Side-chain edits in a nanobody against bacterial ribosomal protein bS6

The target, small ribosomal subunit protein bS6: MTKGGKMLNKYESMVVITPTLSEENAKKENESIKDFIKKNGGEILNSDEWGKKRLAYQINKFKEGYYFINYFTLDSTKLTKLDRFYKLHEYVIRNNILTK

The starting nanobody: QWQLVESGGGLVQAGGSLRLSCTASGFTVSDYDMGWYRQTAGNEREWVAFIYSNGDLDYADSVKGRFTISRDNAKNTVYLQMNSLKPEDTAVYYCAAQVQFIIDGFFSYTRYWGQGTPVTVSS

The site on the target includes a helix bearing Arg84, Lys87 and Leu88, a loop from His89 to Val92, a strand from Ile93 to Asn96, and another loop holding Tyr57, Ile59 and Asn60. Numbering runs sequentially along each chain, with no antibody scheme. Every structure and outcome here is computed, and none comes from experiment. Each variant is made from the baseline, the best design so far, and compared with it.

1. Would glycine in place of Asp58 in CDR2 hurt how this binder sticks to the target? Result: Yes, it is predicted to hurt badly. The aspartate lies against target Arg84 and forms a salt bridge with it. The glycine variant cannot be placed reliably on the target, so its contacts are unknown.

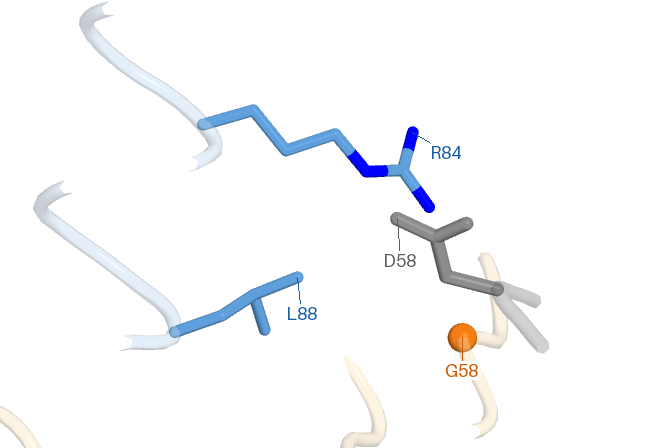
Glycine in place of Asp58 near target Arg84 and Leu88, with the old side chain gray, the new residue orange and target residues blue. Only one of the repeated predictions is pictured each time, with dashes for its possible hydrogen bonds; the text goes by what most predictions agree on, which may be fewer bonds.

2. How does tryptophan in place of Gln98 in CDR3 alter the way the binder recognises the target? Result: Predicted recognition worsens greatly. The glutamine rests on target Lys87 and hydrogen-bonds to its backbone. The large indole may not fit here, though the variant gives no trustworthy pose to check.

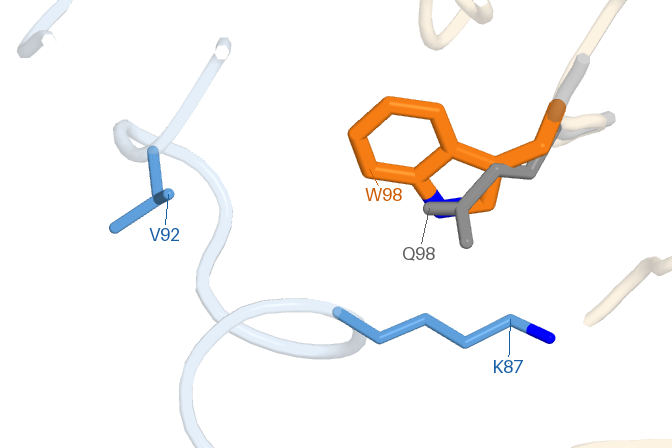
Tryptophan in place of Gln98, overlaid on the baseline's pose, near target Lys87 and Val92.

3. If we introduce serine in place of Phe107 in CDR3, should we expect the binder to improve? Result: Yes, improvement is expected, and this becomes the baseline. Both residues make a backbone-to-backbone hydrogen bond with target Asn95. The gains lie nearby: binder Ile103 meets target Tyr57, and binder Tyr109 and Thr110 hydrogen-bond to target Asn60. Removing the ring may let CDR3 settle against that target loop.

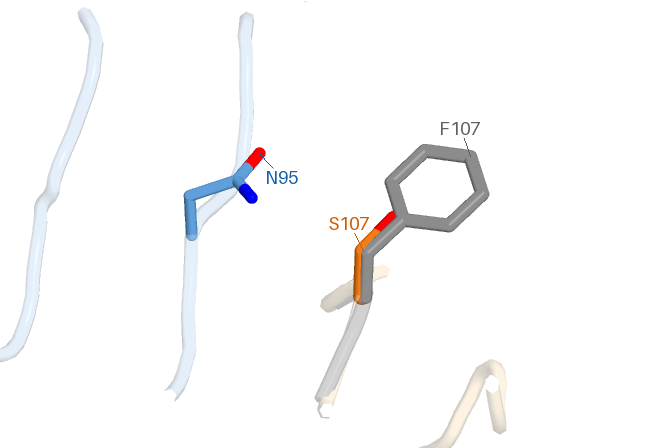
Serine in place of Phe107, beside target Asn95.

4. What is the effect of arginine in place of Ser107 on the binder's affinity? Result: No discernible effect is predicted, so serine stays. Arginine keeps the backbone bond to target Asn95 and adds a salt bridge to target Asp83. Elsewhere, binder Gln98 and Asp104 gain hydrogen bonds while Gln100 loses its own. An added charge pair need not bring a net benefit.

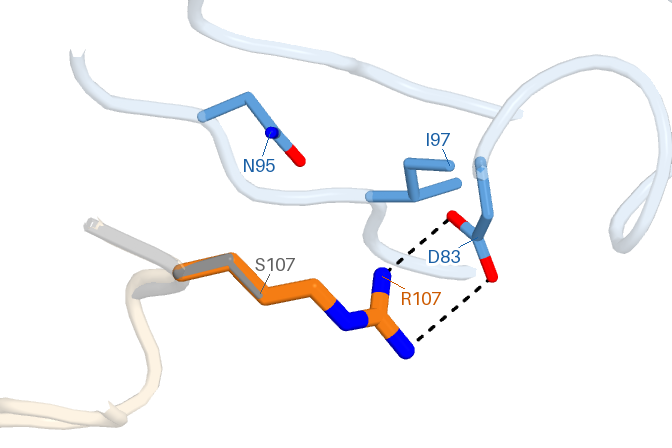
Arginine in place of Ser107, near target Asp83, Asn95 and Ile97.

5. Would leucine in place of Thr110 in CDR3 hurt the binder's hold? Result: No, the prediction is no real effect, and threonine stays. Leucine still touches target Asn60 but has no hydroxyl to bond with it, which suggests that this hydrogen bond is dispensable.

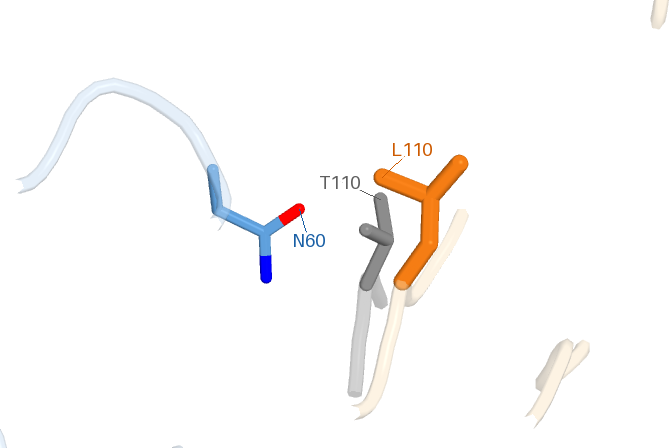
Leucine in place of Thr110, beside target Asn60.

6. How does asparagine in place of Ser108 in CDR3 alter recognition? Result: Predicted recognition improves, and the edit joins the baseline. Serine only touches target Ile59. Asparagine keeps that contact, lies against target Tyr57, and hydrogen-bonds to both Tyr57 and target Arg94. Its longer, polar side chain seems suited to bridging the target's loop and strand.

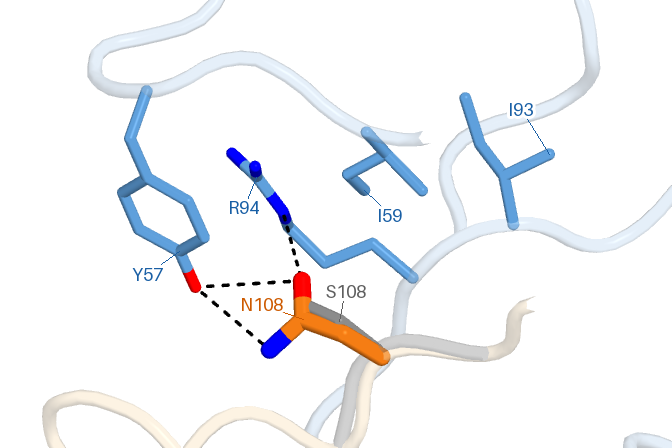
Asparagine in place of Ser108, among target Tyr57, Ile59, Ile93 and Arg94.

7. With proline in place of Asp58, should we expect the binder to improve? Result: No, expect a steep decline. In this baseline the aspartate only grazes target Arg84 and Leu88. Proline contacts Arg84, but binder Tyr52 and Asp56 lose their hold on it, including the Asp56 salt bridge. Since glycine also fares badly, unusual backbone preferences here may distort CDR2.

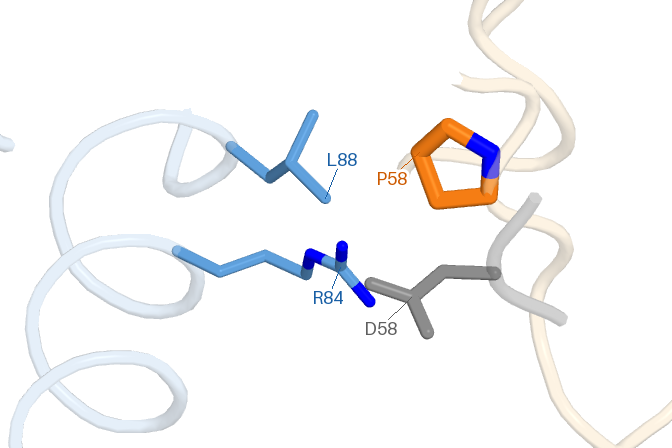
Proline in place of Asp58, near target Arg84 and Leu88.

8. What does methionine in place of Tyr109 in CDR3 do to affinity? Result: Predicted affinity decreases. Tyrosine lies across target Tyr86, Lys87, Val92 and Ile93 and hydrogen-bonds to target Asn95. Methionine retains only the Lys87 contact and the backbone pairing with Ile93. A flexible chain apparently cannot replace the broad ring and its hydroxyl.

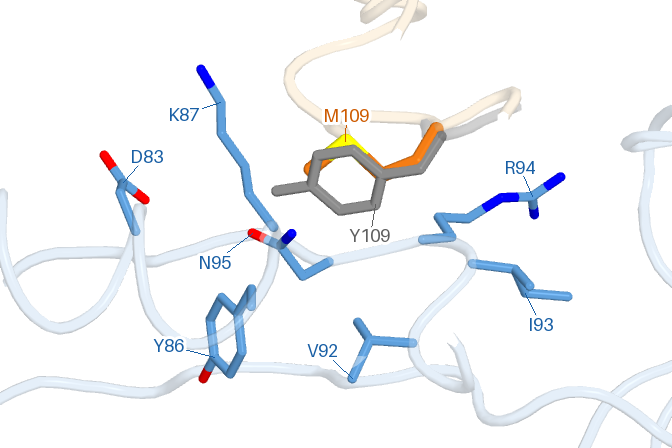
Methionine in place of Tyr109, near target Tyr86, Lys87, Val92, Ile93 and Asn95.

9. Would isoleucine in place of Ser107 hurt how the binder sticks? Result: No, little effect is expected, and serine stays. The backbone bond to target Asn95 persists while contacts elsewhere shift, with binder Asn108 losing target Tyr57 and binder Phe50 reaching target Lys87. Serine, arginine and isoleucine fare alike, so this position probably works mainly through its backbone.

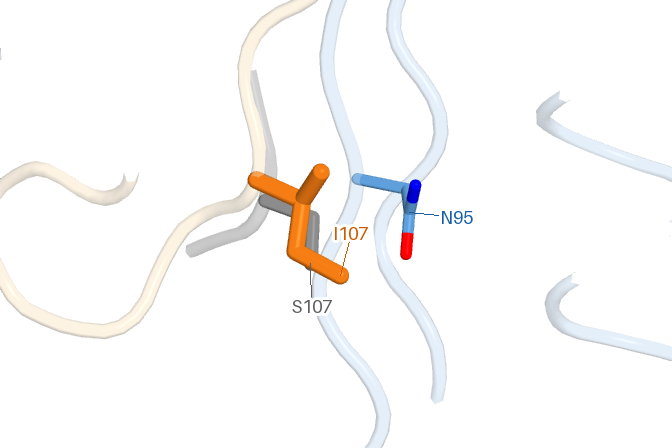
Isoleucine in place of Ser107, beside target Asn95.

10. How does glycine in place of the binder's Asn108 alter recognition? Result: Modelled recognition worsens sharply. The hydrogen bonds to target Tyr57 and Arg94 vanish, and glycine scarcely reaches target Ile93 and Arg94. Binder Ile103 also leaves Tyr57, suggesting that the asparagine helps organise CDR3.

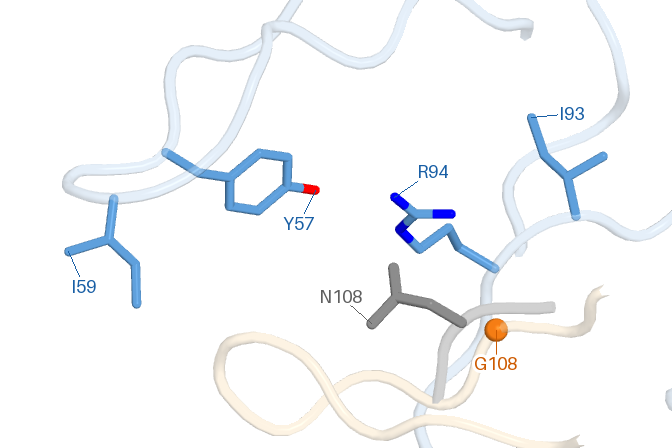
Glycine in place of Asn108, near target Tyr57, Ile59, Ile93 and Arg94.

11. If we put tryptophan in place of Asn108, should the binder improve? Result: No, expect a large decline. The indole touches target Tyr57, Lys63 and Arg94 but makes none of the amide's hydrogen bonds, and binder Thr110 loses target Asn60. Bulk seems a poor substitute for a compact polar group here.

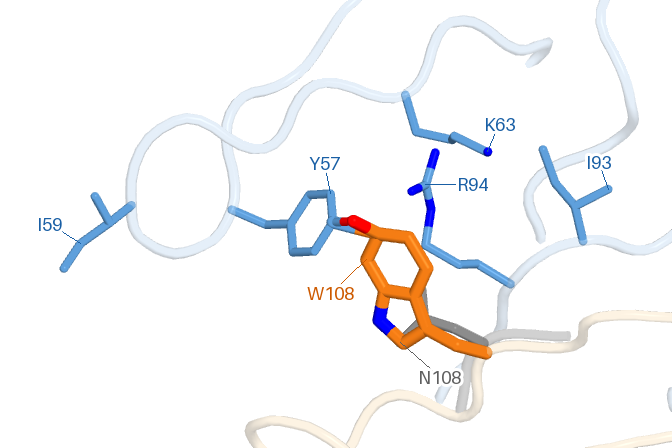
Tryptophan in place of Asn108, near target Tyr57, Lys63 and Arg94.

12. How does histidine in place of Tyr52 in CDR2 affect affinity? Result: Computed affinity decreases. Both rings rest on target Arg84, and histidine adds a hydrogen bond to it. Binder Asp58 gains a salt bridge to Arg84, but binder Asp56 no longer presses against it, and binder Asn108 loses target Tyr57. These mixed changes do not clearly explain the decline.

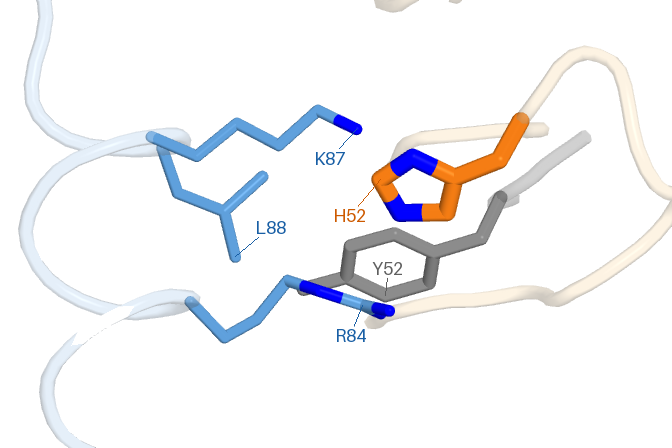
Histidine in place of Tyr52, near target Arg84, Lys87 and Leu88.

13. Would glutamate in place of Gln100 in CDR3 hurt binding? Result: No, no real effect is predicted, and glutamine stays. A hydrogen bond to target Lys87 becomes a salt bridge, but the new negative charge sits close to target Asp83. Attraction and repulsion may cancel.

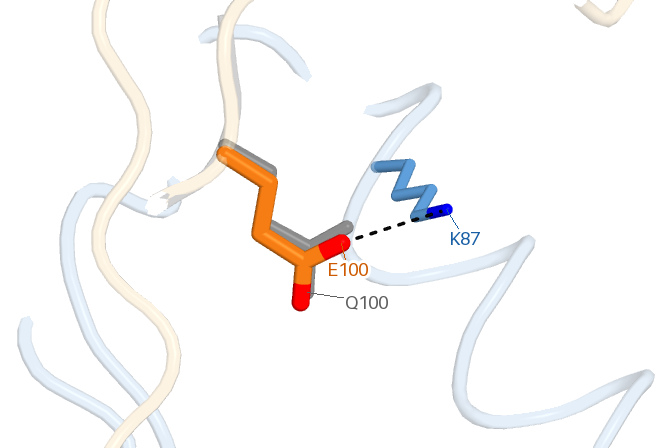
Glutamate in place of Gln100, beside target Lys87.

14. How does leucine in place of Arg111 in CDR3 alter recognition? Result: Recognition is predicted to worsen greatly. Arginine hydrogen-bonds to the target backbone at Tyr86, Lys87, His89, Glu90 and Val92, where the helix ends and turns. Exposed carbonyls at a helix end suit a positive hydrogen-bond donor. Leucine merely touches Glu90, and the lost network probably explains the drop.

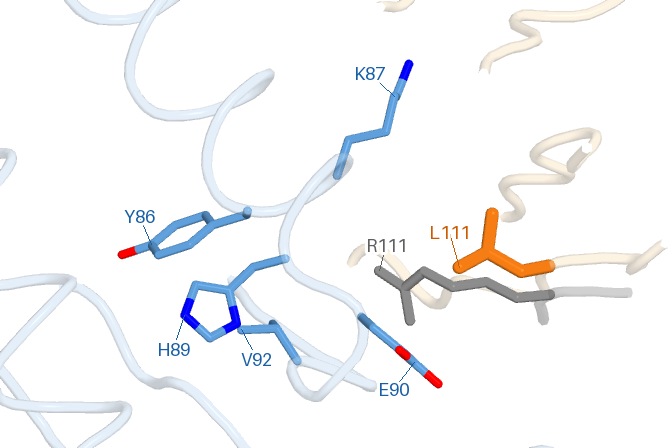
Leucine in place of Arg111, near target Tyr86, Lys87, His89, Glu90 and Val92.

15. With tryptophan in place of Gln98 on the present baseline, should we expect improvement? Result: No, expect a severe decline. Tryptophan contacts target Lys87 but lacks glutamine's bond to its backbone, and binder Arg111 loses its bond to target Tyr86. The ring may crowd the arginine's network.

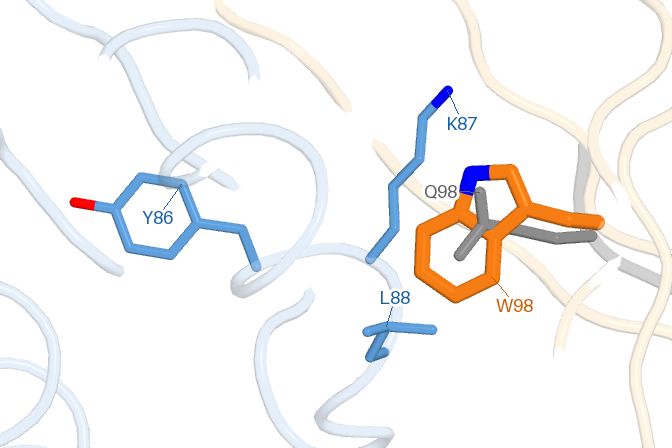
Tryptophan in place of Gln98, near target Tyr86, Lys87 and Leu88.

16. What is the effect of valine in place of the binder's Gln98 on affinity? Result: Predicted affinity increases, making this the new baseline. Valine also gives up the hydrogen bond while staying against target Lys87, and binder Asp33 now presses on that lysine too. A compact, nonpolar fit seems to matter more than the bond.

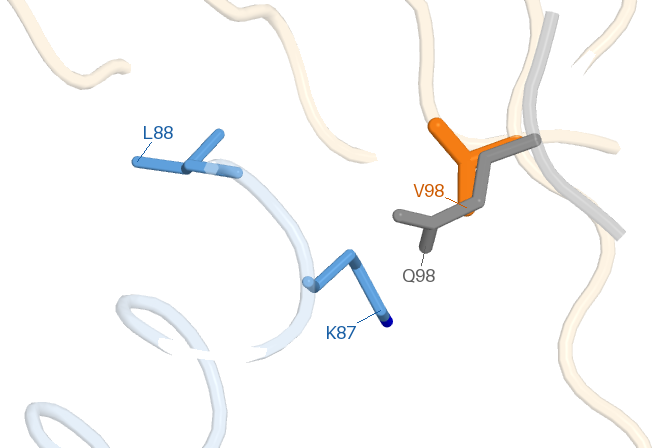
Valine in place of Gln98, near target Lys87 and Leu88.

17. Would glutamate in place of Val98 hurt the binder's grip? Result: Yes, it is predicted to hurt greatly. Glutamate still touches target Lys87, which binder Tyr52 now also reaches, so the contacts do not explain the loss. No new salt bridge forms, and burying an unpaired charge is one possible cost.

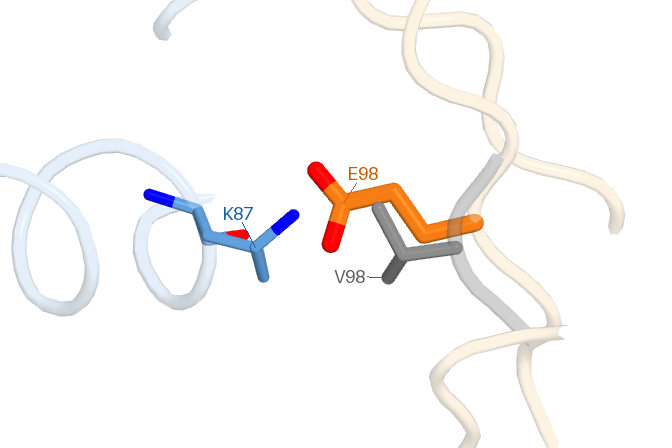
Glutamate in place of Val98, beside target Lys87.

18. How does tyrosine in place of Phe106 in CDR3 alter recognition? Result: Predicted recognition is essentially unchanged, and phenylalanine stays. Either ring lies against target Met14, Arg94 and Asn96, and the added hydroxyl finds no hydrogen-bond partner on the target.

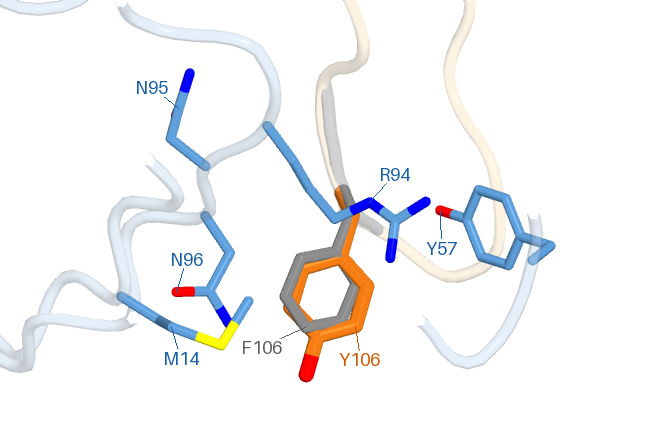
Tyrosine in place of Phe106, near target Met14, Arg94 and Asn96.

The best design carries Val98, Ser107 and Asn108. It is predicted to be far better than the start, and its interface is modelled with confidence.

Its sequence: QWQLVESGGGLVQAGGSLRLSCTASGFTVSDYDMGWYRQTAGNEREWVAFIYSNGDLDYADSVKGRFTISRDNAKNTVYLQMNSLKPEDTAVYYCAAVVQFIIDGFSNYTRYWGQGTPVTVSS

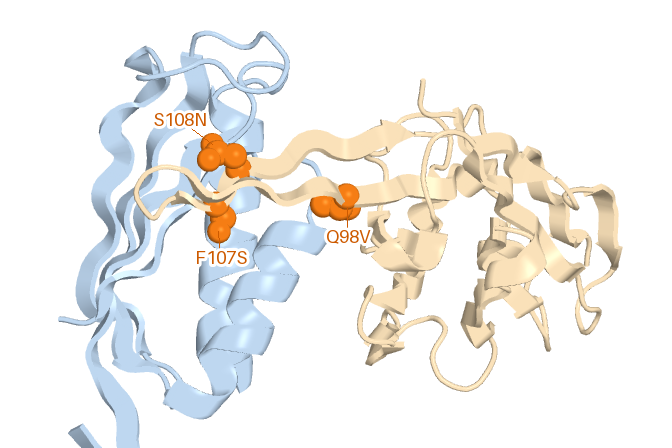
The final complex, with the target pale blue, the binder pale orange and side chains that differ from the start as orange spheres.

Against this target, the predictions favor an interface carried largely by CDR3. They prefer arginine at binder position 111 to bond with the backbone at the target's helix end, tyrosine at 109 to span helix and strand, and asparagine at 108 to link target Tyr57 and Arg94. Beside target Lys87, a small nonpolar valine does best at binder position 98. In CDR2, they favor keeping Tyr52 and Asp58 near target Arg84.

Other binder positions allow more choice: serine, arginine or isoleucine at 107, phenylalanine or tyrosine at 106, glutamine or glutamate at 100, and threonine or leucine at 110. The predictions argue against tryptophan or glutamate at 98, glycine or proline at 58, glycine or tryptophan at 108, leucine at 111 and, less strongly, phenylalanine at 107, methionine at 109 and histidine at 52.